The target is the bacterial 16S rRNA (guanine(966)-N(2))-methyltransferase RsmD, and the starting design is a 65-residue minibinder with three helices.

Target sequence: MIRVISGIYKGKRLKRVQSVLVRPMPDKLKEALFNIIREDVRGSVFLDGFAGTGSVGIEALSRGAEDVVFIDEYYQAVKVIKANLAKCEAEAKAWVIRKDFNRAIIQLANKEKTFDVIFLDPPYKYLDERNPLKVIMKREVLKPGGKVILRHFFKTKFEAKYFKLKRKVTIGDDTICIYV

Starting design: MLGRMTPAEFQRAKQETDAETDLEDKAAVELFGMDPAEMSDDDYAALLKSDEFDALLDAVDDLFQ

Here is the predicted structure of the unmutated complex.
Amino acid sequence: MIRVISGIYKGKRLKRVQSVLVRPMPDKLKEALFNIIREDVRGSVFLDGFAGTGSVGIEALSRGAEDVVFIDEYYQAVKVIKANLAKCEAEAKAWVIRKDFNRAIIQLANKEKTFDVIFLDPPYKYLDERNPLKVIMKREVLKPGGKVILRHFFKTKFEAKYFKLKRKVTIGDDTICIYV
Amino acid sequence: MLGRMTPAEFQRAKQETDAETDLEDKAAVELFGMDPAEMSDDDYAALLKSDEFDALLDAVDDLFQ
């Protein structure tokens, strides 16, 4: 069972996506993430870029984010995200987009939406073929002073080209990278 | 050079996205005979690789561009 750890929705239980296509976000990793970005979340415009259950984006809303955009291309994930938002009564500050990540970023850029914090938890193999940082940089959807956060398996080889790596933390089998 | 999206712009963009998603869902049910969210992982993976689904997504994207 996934739950909101802190903030105005603390203790709310979230539905999970029952699929090997959606990687879970363990509570320990989510706690560590929000301890690292604690000062960046309140009042922020936040992107949950491969949202899955929406756990990270909902946690950001709970901790005072201004609004959150959730992107996931998987139909089951989007249904779960919307159900979880309804359960928290958080729909007014949430914008859910079911698209390929690159297409979603282009749409957001065309609508002049930009973000203070972008969280990226791409599925298994995604980083073998694609660099999600490229479209973020090229379409300028990160606000000045903003941060891009990437989660990957600790053994994943990933070349960060478009942003400067500021911090890298490994927790269990997961690595959290913070780019600026 | 634009700053933040206004609340009205945010809600309008959200409504447009919801309408696009609703259209895609209806078209997918008609094309495949079931809601893609109810497919097994194997069937869904095959769907994502199909030419018919790619054409569907492109057609819907064109309507909302």
């Amino acid at each position: 069972m996934i739950r909101v750890i802190s903030g105005i929705y603390k203790g709310k239980r979230l539905k999970r996506v029952q699929s090997v296509l959606v990687r879970p976000m363990p509570d320990k990793l989510k706690e560590a993430l929000f301890n690292i970005i604690r000062e960046d979340v309140r009042g922020s415009v936040f992107l949950d870029g491969f949202a899955g259950t929406g756990s990270v984006g909902i946690e950001a809303l709970s901790r005072g984010a201004e609004d959150v955009v959730f992107i996931d291309e998987y139909y089951q994930a989007v249904k779960v995200i919307k159900a979880n938002l309804a359960k928290c009564e958080a729909e007014a500050k949430a914008w859910v987009i079911r698209k390929d990540f690159n297409r979603a970023i282009i749409q957001l850029a065309n609508k002049e939406k930009t973000f203070d914090v972008i969280f990226l938890d791409p599925p298994y193999k995604y980083l073998d073929e694609r660099n999600p940082l490229k479209v973020i940089m090229k379409r300028e959807v990160l606000k000045p002073g903003g941060k891009v956060i990437l989660r990957h398996f600790f053994k994943t080889k990933f070349e960060a080209k478009y942003f400067k790596l500021k911090r890298k933390v490994t927790i269990g089998d997961d690595t959290i990278c913070i780019y600026v | 050079m634009l700053g933040r999206m206004t609340p009205a712009e945010f809600q309008r963009a959200k409504q447009e996205t919801d309408a696009e998603t609703d259209l895609e869902d209806k078209a997918a049910v008609e094309l495949f005979g079931m809601d893609p969210a109810e497919m097994s992982d194997d069937d869904y993976a095959a769907l994502l690789k199909s030419d018919e689904f790619d054409a569907l997504l492109d057609a819907v994207d064109d309507l909302f561009q």

The binder's first helix lies along the target strand that carries Trp95. Binder residues Met5, Phe10, Ala13, Lys14 and Thr17 gather around that tryptophan, while Glu16, Asp18, Glu20 and Glu24 pair with the target's Lys111, Lys82, Lys99 and Arg98, respectively. The second helix and the loop before it face the target's Leu21, Tyr74 and Tyr75. From the third helix, Asp58 and Asp61 reach the target's Arg103.

All structures here are computed, and every effect on binding is a prediction drawn from them, not a measurement. Each mutant is built from the best design so far, the incumbent, and compared with it.

Phe10Arg is predicted to be strongly harmful. In the first helix, Phe10 rests against the target's Asp67, Lys93, Ala94, Trp95 and Lys113. With arginine there, the binder finds no reliable placement, so the new contacts cannot be described. The likely difficulty is that a flat, nonpolar ring gives way to a flexible cation, which is costly to bury and would lie near two target lysines.

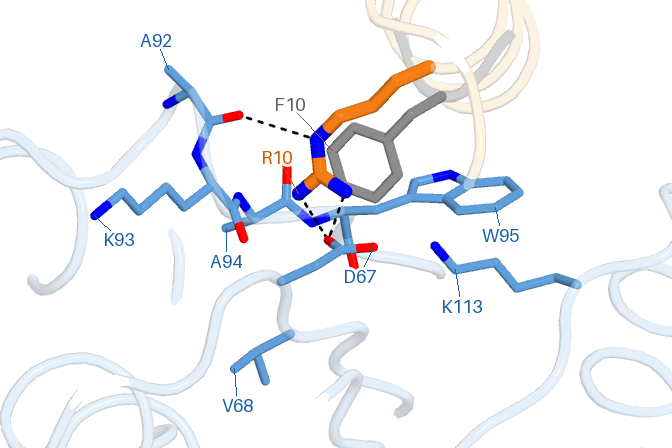
Phe10Arg near target residues Asp67, Lys93, Ala94, Trp95 and Lys113, with the old side chain in gray, the new one in orange and the target in blue. Only one of the repeated predictions is pictured each time, with dashes for its possible hydrogen bonds; the discussion ignores those that don't recur across predictions.

For Gln11Glu, the predicted effect is neutral. Gln11, also in the first helix, hydrogen-bonds to the backbone of the target's Ala92, whereas the glutamate makes no lasting contact. That bond appears dispensable, perhaps because water can satisfy the same groups. The starting design remains the incumbent.

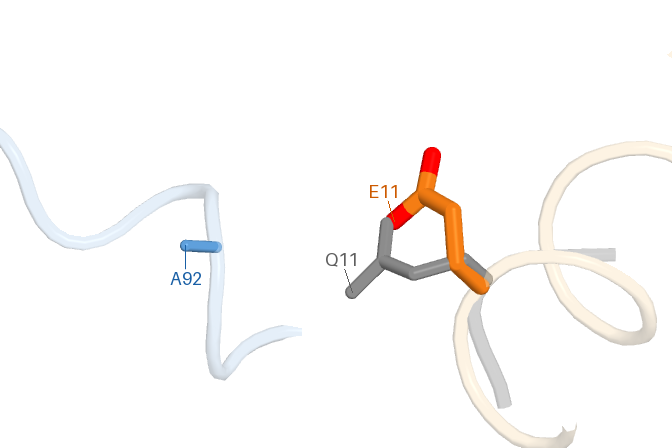
Gln11Glu beside the target's Ala92.

The double mutant Asp41Phe/Asp54Lys is predicted to be helpful and becomes the incumbent. Asp41, in the second helix, hydrogen-bonds to the target's Ser19, Tyr74 and the backbone of Val20. Phenylalanine trades those bonds for broad packing against Val17, Ser19, Leu21, Val22, Tyr74 and Gln76, a largely nonpolar patch well suited to a ring. Position 54, in the third helix, has no persistent target contact with either side chain.

Elsewhere, the binder's Leu48 settles against the target's Glu73, while its Phe10, Gln11 and Glu24 let go of Lys113, Ala92 and Arg98. The new packing is the more apparent explanation for the gain, but the two edits are not separated, and both are carried forward.

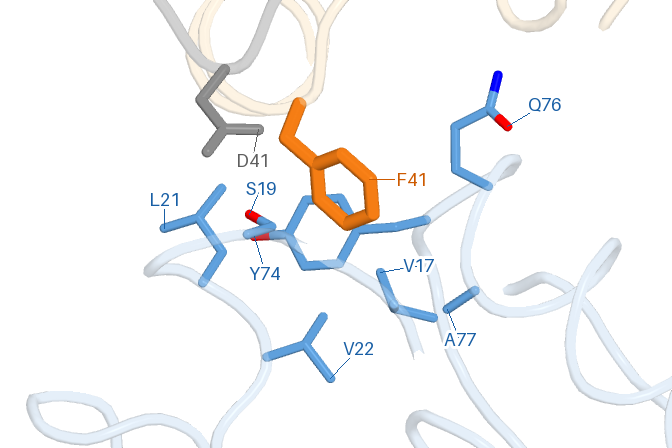
Asp41Phe among the target's Val17, Ser19, Leu21, Val22, Tyr74 and Gln76.

Glu16Lys/Asp42Phe has a large negative predicted effect. In the incumbent, Glu16 forms a salt bridge with the target's Lys111, and Asp42 in the second helix only grazes the target's Leu21. The mutant has no dependable modeled pose. Reversing the charge at 16 could turn attraction into repulsion, and a ring at 42 could crowd its neighbors; either may be responsible.

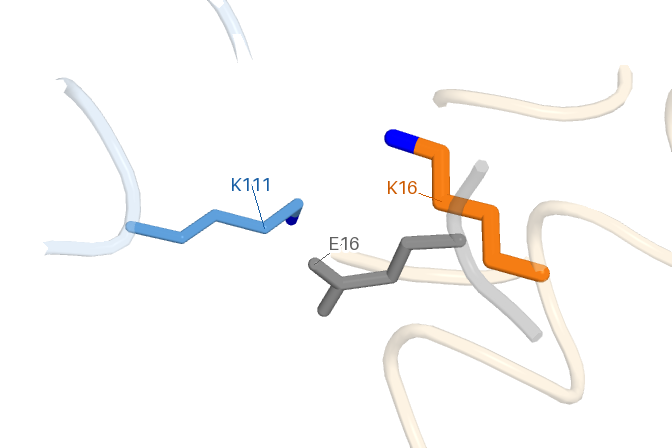
Glu16Lys next to the target's Lys111.

Phe10Trp/Phe41Asp is predicted to be very harmful. Trp10 still meets the target's Asp67, Ala94 and Trp95 but loses Lys93. The restored Asp41 hydrogen-bonds to the target's Ser19 and touches Tyr74 and Gln76, giving up the packing on Val17, Leu21 and Val22. The binder's Lys14 also loses its bond to the backbone of target Glu91. Uncovering the nonpolar patch plausibly costs something, but the bulkier ring at 10 may share the blame.

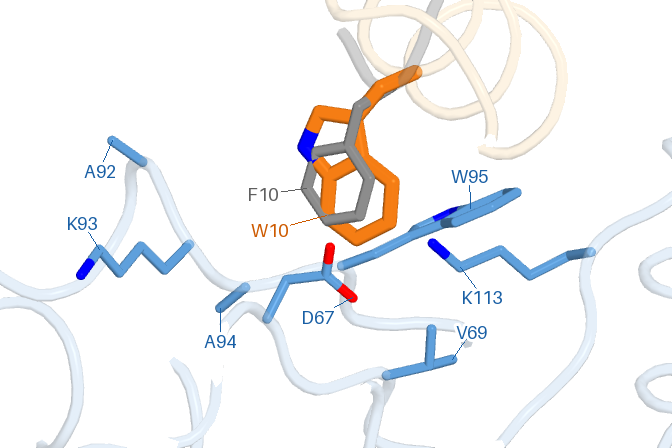
Phe10Trp near the target's Asp67, Lys93, Ala94 and Trp95.

When Phe10Arg is made in the incumbent that carries Phe41 and Lys54, the predicted effect is negative. This time the model places the arginine, which forms a salt bridge with the target's Asp67 but abandons the phenylalanine's contacts with Lys93, Ala94 and Trp95. The result in both backgrounds suggests that covering this surface is worth more than pairing with the charge beside it.

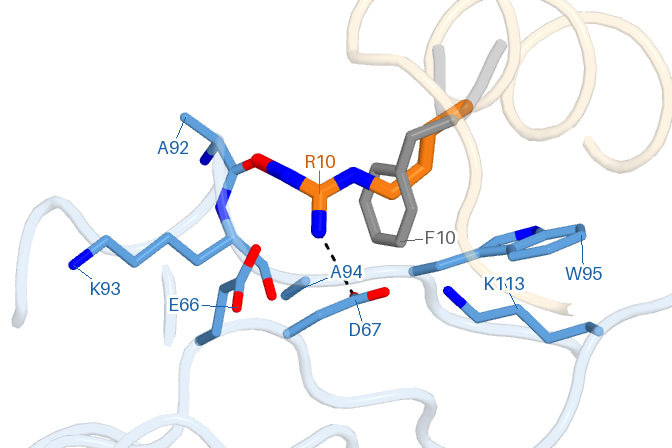
Phe10Arg with the target's Asp67, Lys93, Ala94 and Trp95.

Ala13Glu is predicted to be harmful. The alanine sits in the first helix against the target's Trp95. Glutamate keeps that contact and adds a salt bridge to the target's Lys111. The binder's Gln11 and Glu24 regain Ala92 and Arg98, although its Glu20 loses a hydrogen bond to target Gln107. These contacts do not readily explain the decline. One possibility is that a carboxylate is poorly hydrated beside the indole ring, and offers little to a lysine that the binder's Glu16 can already reach.

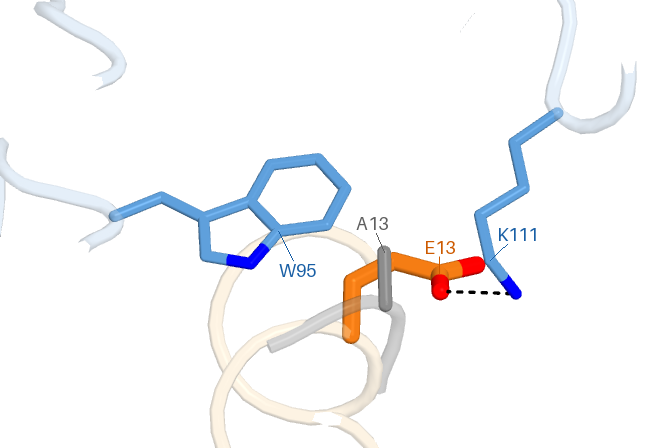
Ala13Glu alongside the target's Trp95 and Lys111.

With Glu24Asp, the predicted effect is sharply negative. In the incumbent, Glu24 of the first helix forms a salt bridge with the target's Arg103; in the mutant, the binder's placement becomes uncertain. Aspartate keeps the charge but is one methylene shorter and less favorable in a helix. Reach or local structure may therefore matter here, although no new contacts are available to tell them apart.

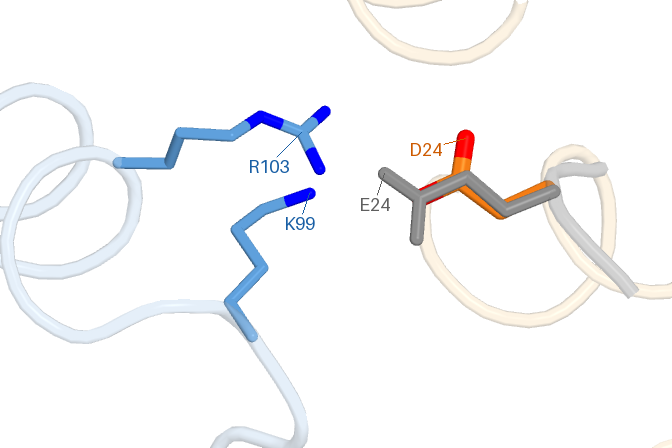
Glu24Asp near the target's Lys99 and Arg103.

Arg4Ile is predicted to be harmless, with no gain either. Arg4 lies in the binder's N-terminal loop. It pairs with the target's Glu66 in the starting design, but in the incumbent it sits near the like-charged Lys143. Isoleucine removes that charge and only brushes the target's Val45. The position seems peripheral, and the incumbent keeps its arginine.

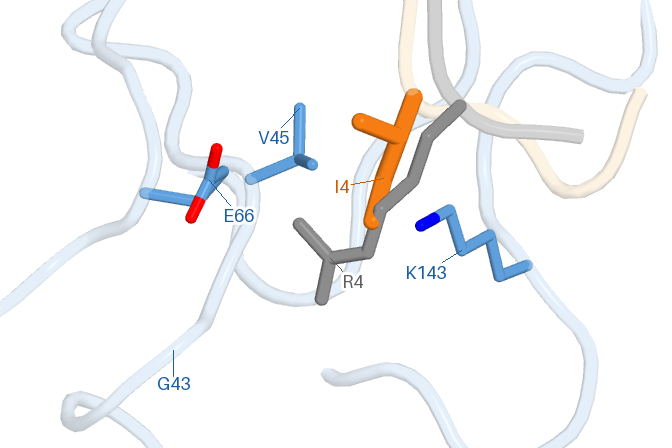
Arg4Ile near the target's Val45, Glu66 and Lys143.

The predicted effect of Ala37Leu is negative. Ala37, in the loop before the second helix, lies against the target's Tyr75. Leucine keeps that contact and extends to the target's Lys79. The binder's Asp25 also comes to rest on Tyr75, and its Gln11 and Glu24 recover Ala92 and Arg98. The added contacts leave the loss unexplained, though a larger side chain might strain the loop.

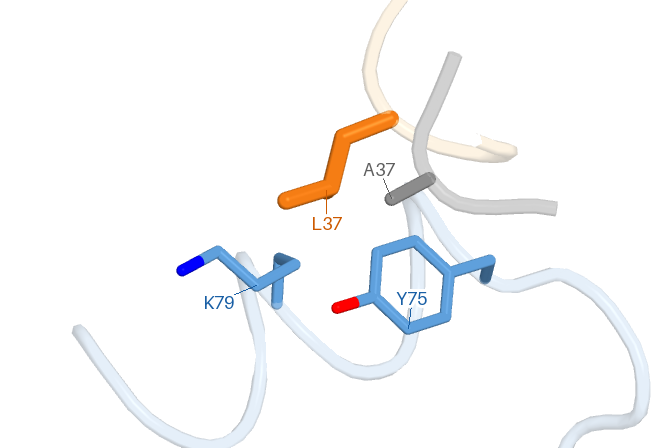
Ala37Leu beside the target's Tyr75 and Lys79.

Lys14Leu/Asp18Trp is predicted to be severely harmful. Lys14 does two jobs in the first helix: it packs against the target's Ala94 and Trp95, and it hydrogen-bonds to the backbone of Glu91 and Ala94. The binder's Asp18 has only a glancing contact with target Val96 in the incumbent. No trustworthy pose emerges for the mutant. A leucine side chain cannot donate hydrogen bonds, and tryptophan may be too bulky at 18, but their separate contributions are unknown.

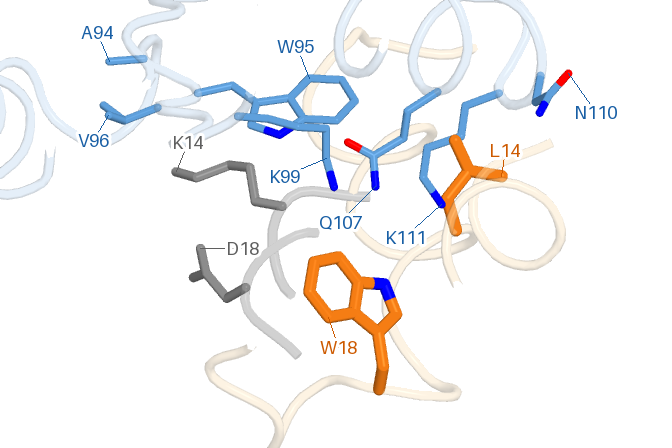
Lys14Leu/Asp18Trp, laid onto the incumbent's pose, near the target's Ala94, Trp95, Val96, Lys99 and Lys111.

For Leu48Phe/Gln65Leu, the predicted effect is negative. Leu48 in the second helix packs against the target's Glu73 and Tyr74, while phenylalanine merely skims Glu73. At the C-terminus, Gln65 scarcely reaches the target's Asn110, and leucine instead lies against Lys134, Val135 and Lys138.

Other contacts appear, including a salt bridge from the binder's Lys54 to target Glu129. However, the binder's Glu20 and Asp61 both lose target Lys99, and Asp61 also loses Arg103. The new contacts seem not to repay the lost packing and ion pairs.

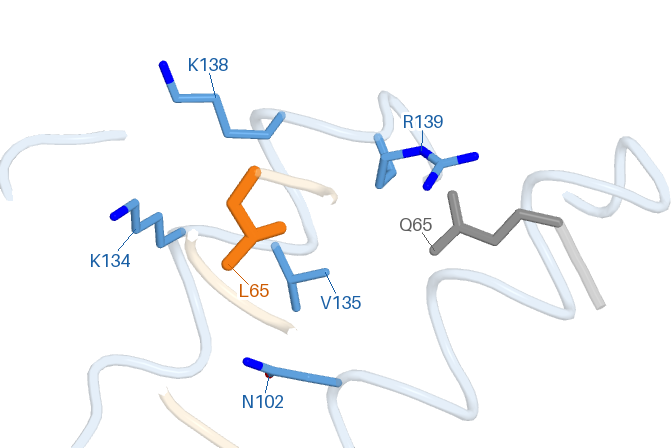
Gln65Leu, with the old binder laid onto the new pose, near the target's Lys134, Val135 and Lys138.

Leu57Pro/Gln65Met is predicted to be harmful. Leu57 packs against the target's Arg103 from the third helix. Proline loses this contact and, lacking a backbone NH, may distort the helix. Met65 leaves the target's Asn110 for a faint contact with Lys134. The binder's Gln11 regains Ala92, but the salt bridges from Glu20 and Asp61 to target Lys99 and Arg103 disappear again. Both mutants that lose these bridges have a nonpolar residue at 65, so the proline need not be the sole cause.

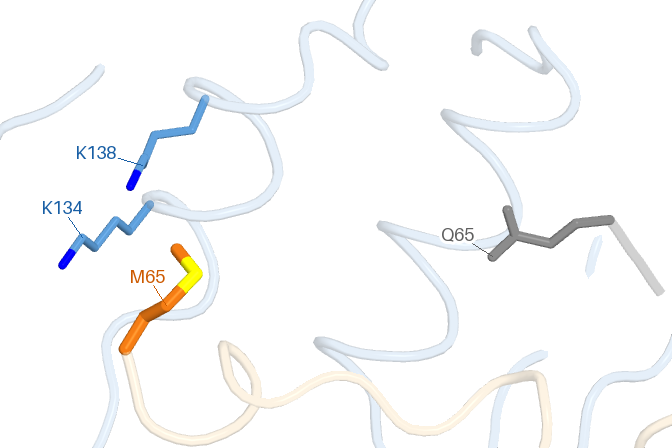
Gln65Met, with the old binder laid onto the new pose, near the target's Lys134 and Lys138.

Phe41Tyr is predicted to be harmless, and the incumbent stands. Tyrosine keeps the packing on the target's Leu21 and Tyr74 and adds a hydrogen bond to Glu73, but leaves Val17, Ser19, Val22 and Gln76. The backbone of the binder's Ala37 gains a bond to target Gln76, while its Tyr44 and Leu48 lose contact with Tyr74 and Glu73, respectively. Polar gains may offset lost packing, allowing the site to accept either ring.

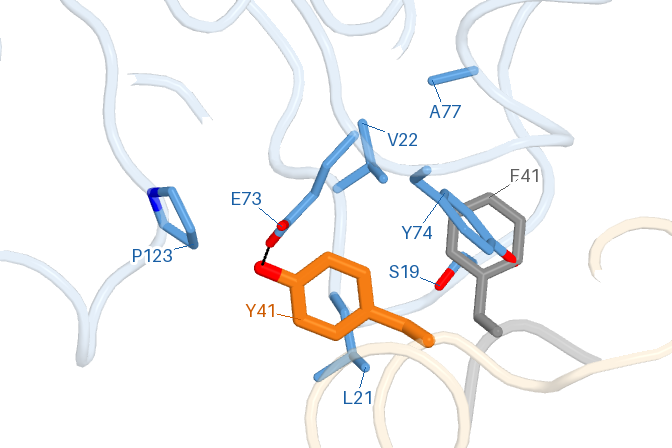
Phe41Tyr among the target's Ser19, Leu21, Val22, Glu73 and Tyr74.

Thr21Asp has a large positive predicted effect, and this mutant becomes the incumbent. Thr21, in the first helix, makes only slight contact with the target's Arg98. Asp21 packs against that arginine and hydrogen-bonds to it through the binder's backbone. The binder's Glu24 regains its salt bridge to Arg98, Phe10 returns to target Lys113 and Gln11 to Ala92, while Glu20 gives up Gln107.

Asp21 shows no salt bridge of its own. Its charge may instead help hold Arg98 near the binder's Glu24 and Asp25, both of which pair with the arginine in this complex. The restored Glu24 bridge is unlikely to be the whole explanation, since the Ala13Glu and Ala37Leu mutants have it too.

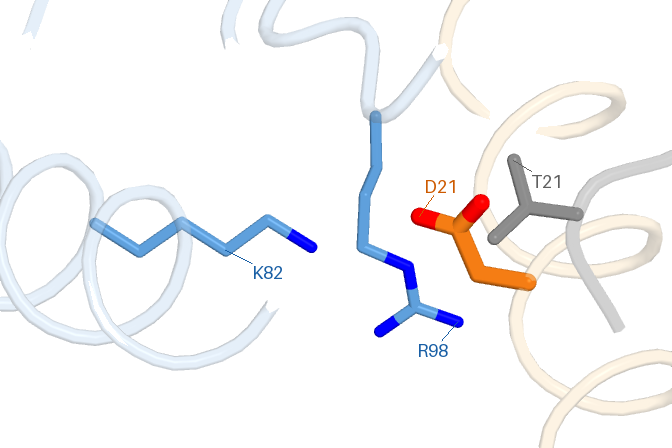
Thr21Asp near the target's Lys82 and Arg98.

The best design overall is thus Thr21Asp/Asp41Phe/Asp54Lys. It has a confidently modeled interface and is predicted to bind much better than the starting design.

Final design: MLGRMTPAEFQRAKQETDAEDDLEDKAAVELFGMDPAEMSFDDYAALLKSDEFKALLDAVDDLFQ

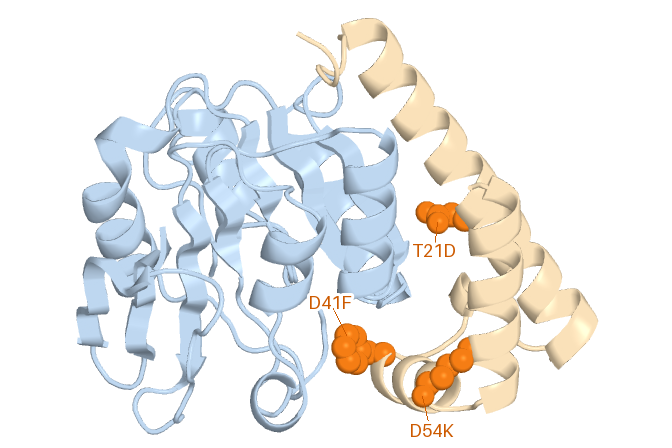
The whole final complex, with the target in pale blue, the binder in pale orange and the side chains that differ from the start as orange spheres.

The predictions favor a binder that covers two nonpolar patches on RsmD and meets its basic residues with well-placed acids. Around the target's Trp95, they favor phenylalanine at binder position 10 and a small alanine at 13, with Lys14 bonding to the target backbone. At the target's Leu21 and Tyr74, they favor phenylalanine or tyrosine at binder position 41, with Leu48 packing nearby and alanine retained at 37. For the target's Arg98, the clearest preferences are aspartate at binder position 21 and the longer glutamate at 24. The binder's Glu16, Glu20, Asp58 and Asp61 complete the pairing with Lys111, Lys99 and Arg103, although none is tested alone. Binder positions 4 and 11 tolerate the edits tried.

The predictions disfavor charge at binder positions 10 and 13, even when it brings a salt bridge, as well as added bulk at 37 and shortening at 24. On the weaker evidence of double mutants, they also argue against reversing the charge at 16, putting proline in the third helix, and placing nonpolar side chains at 14, 18 or 65.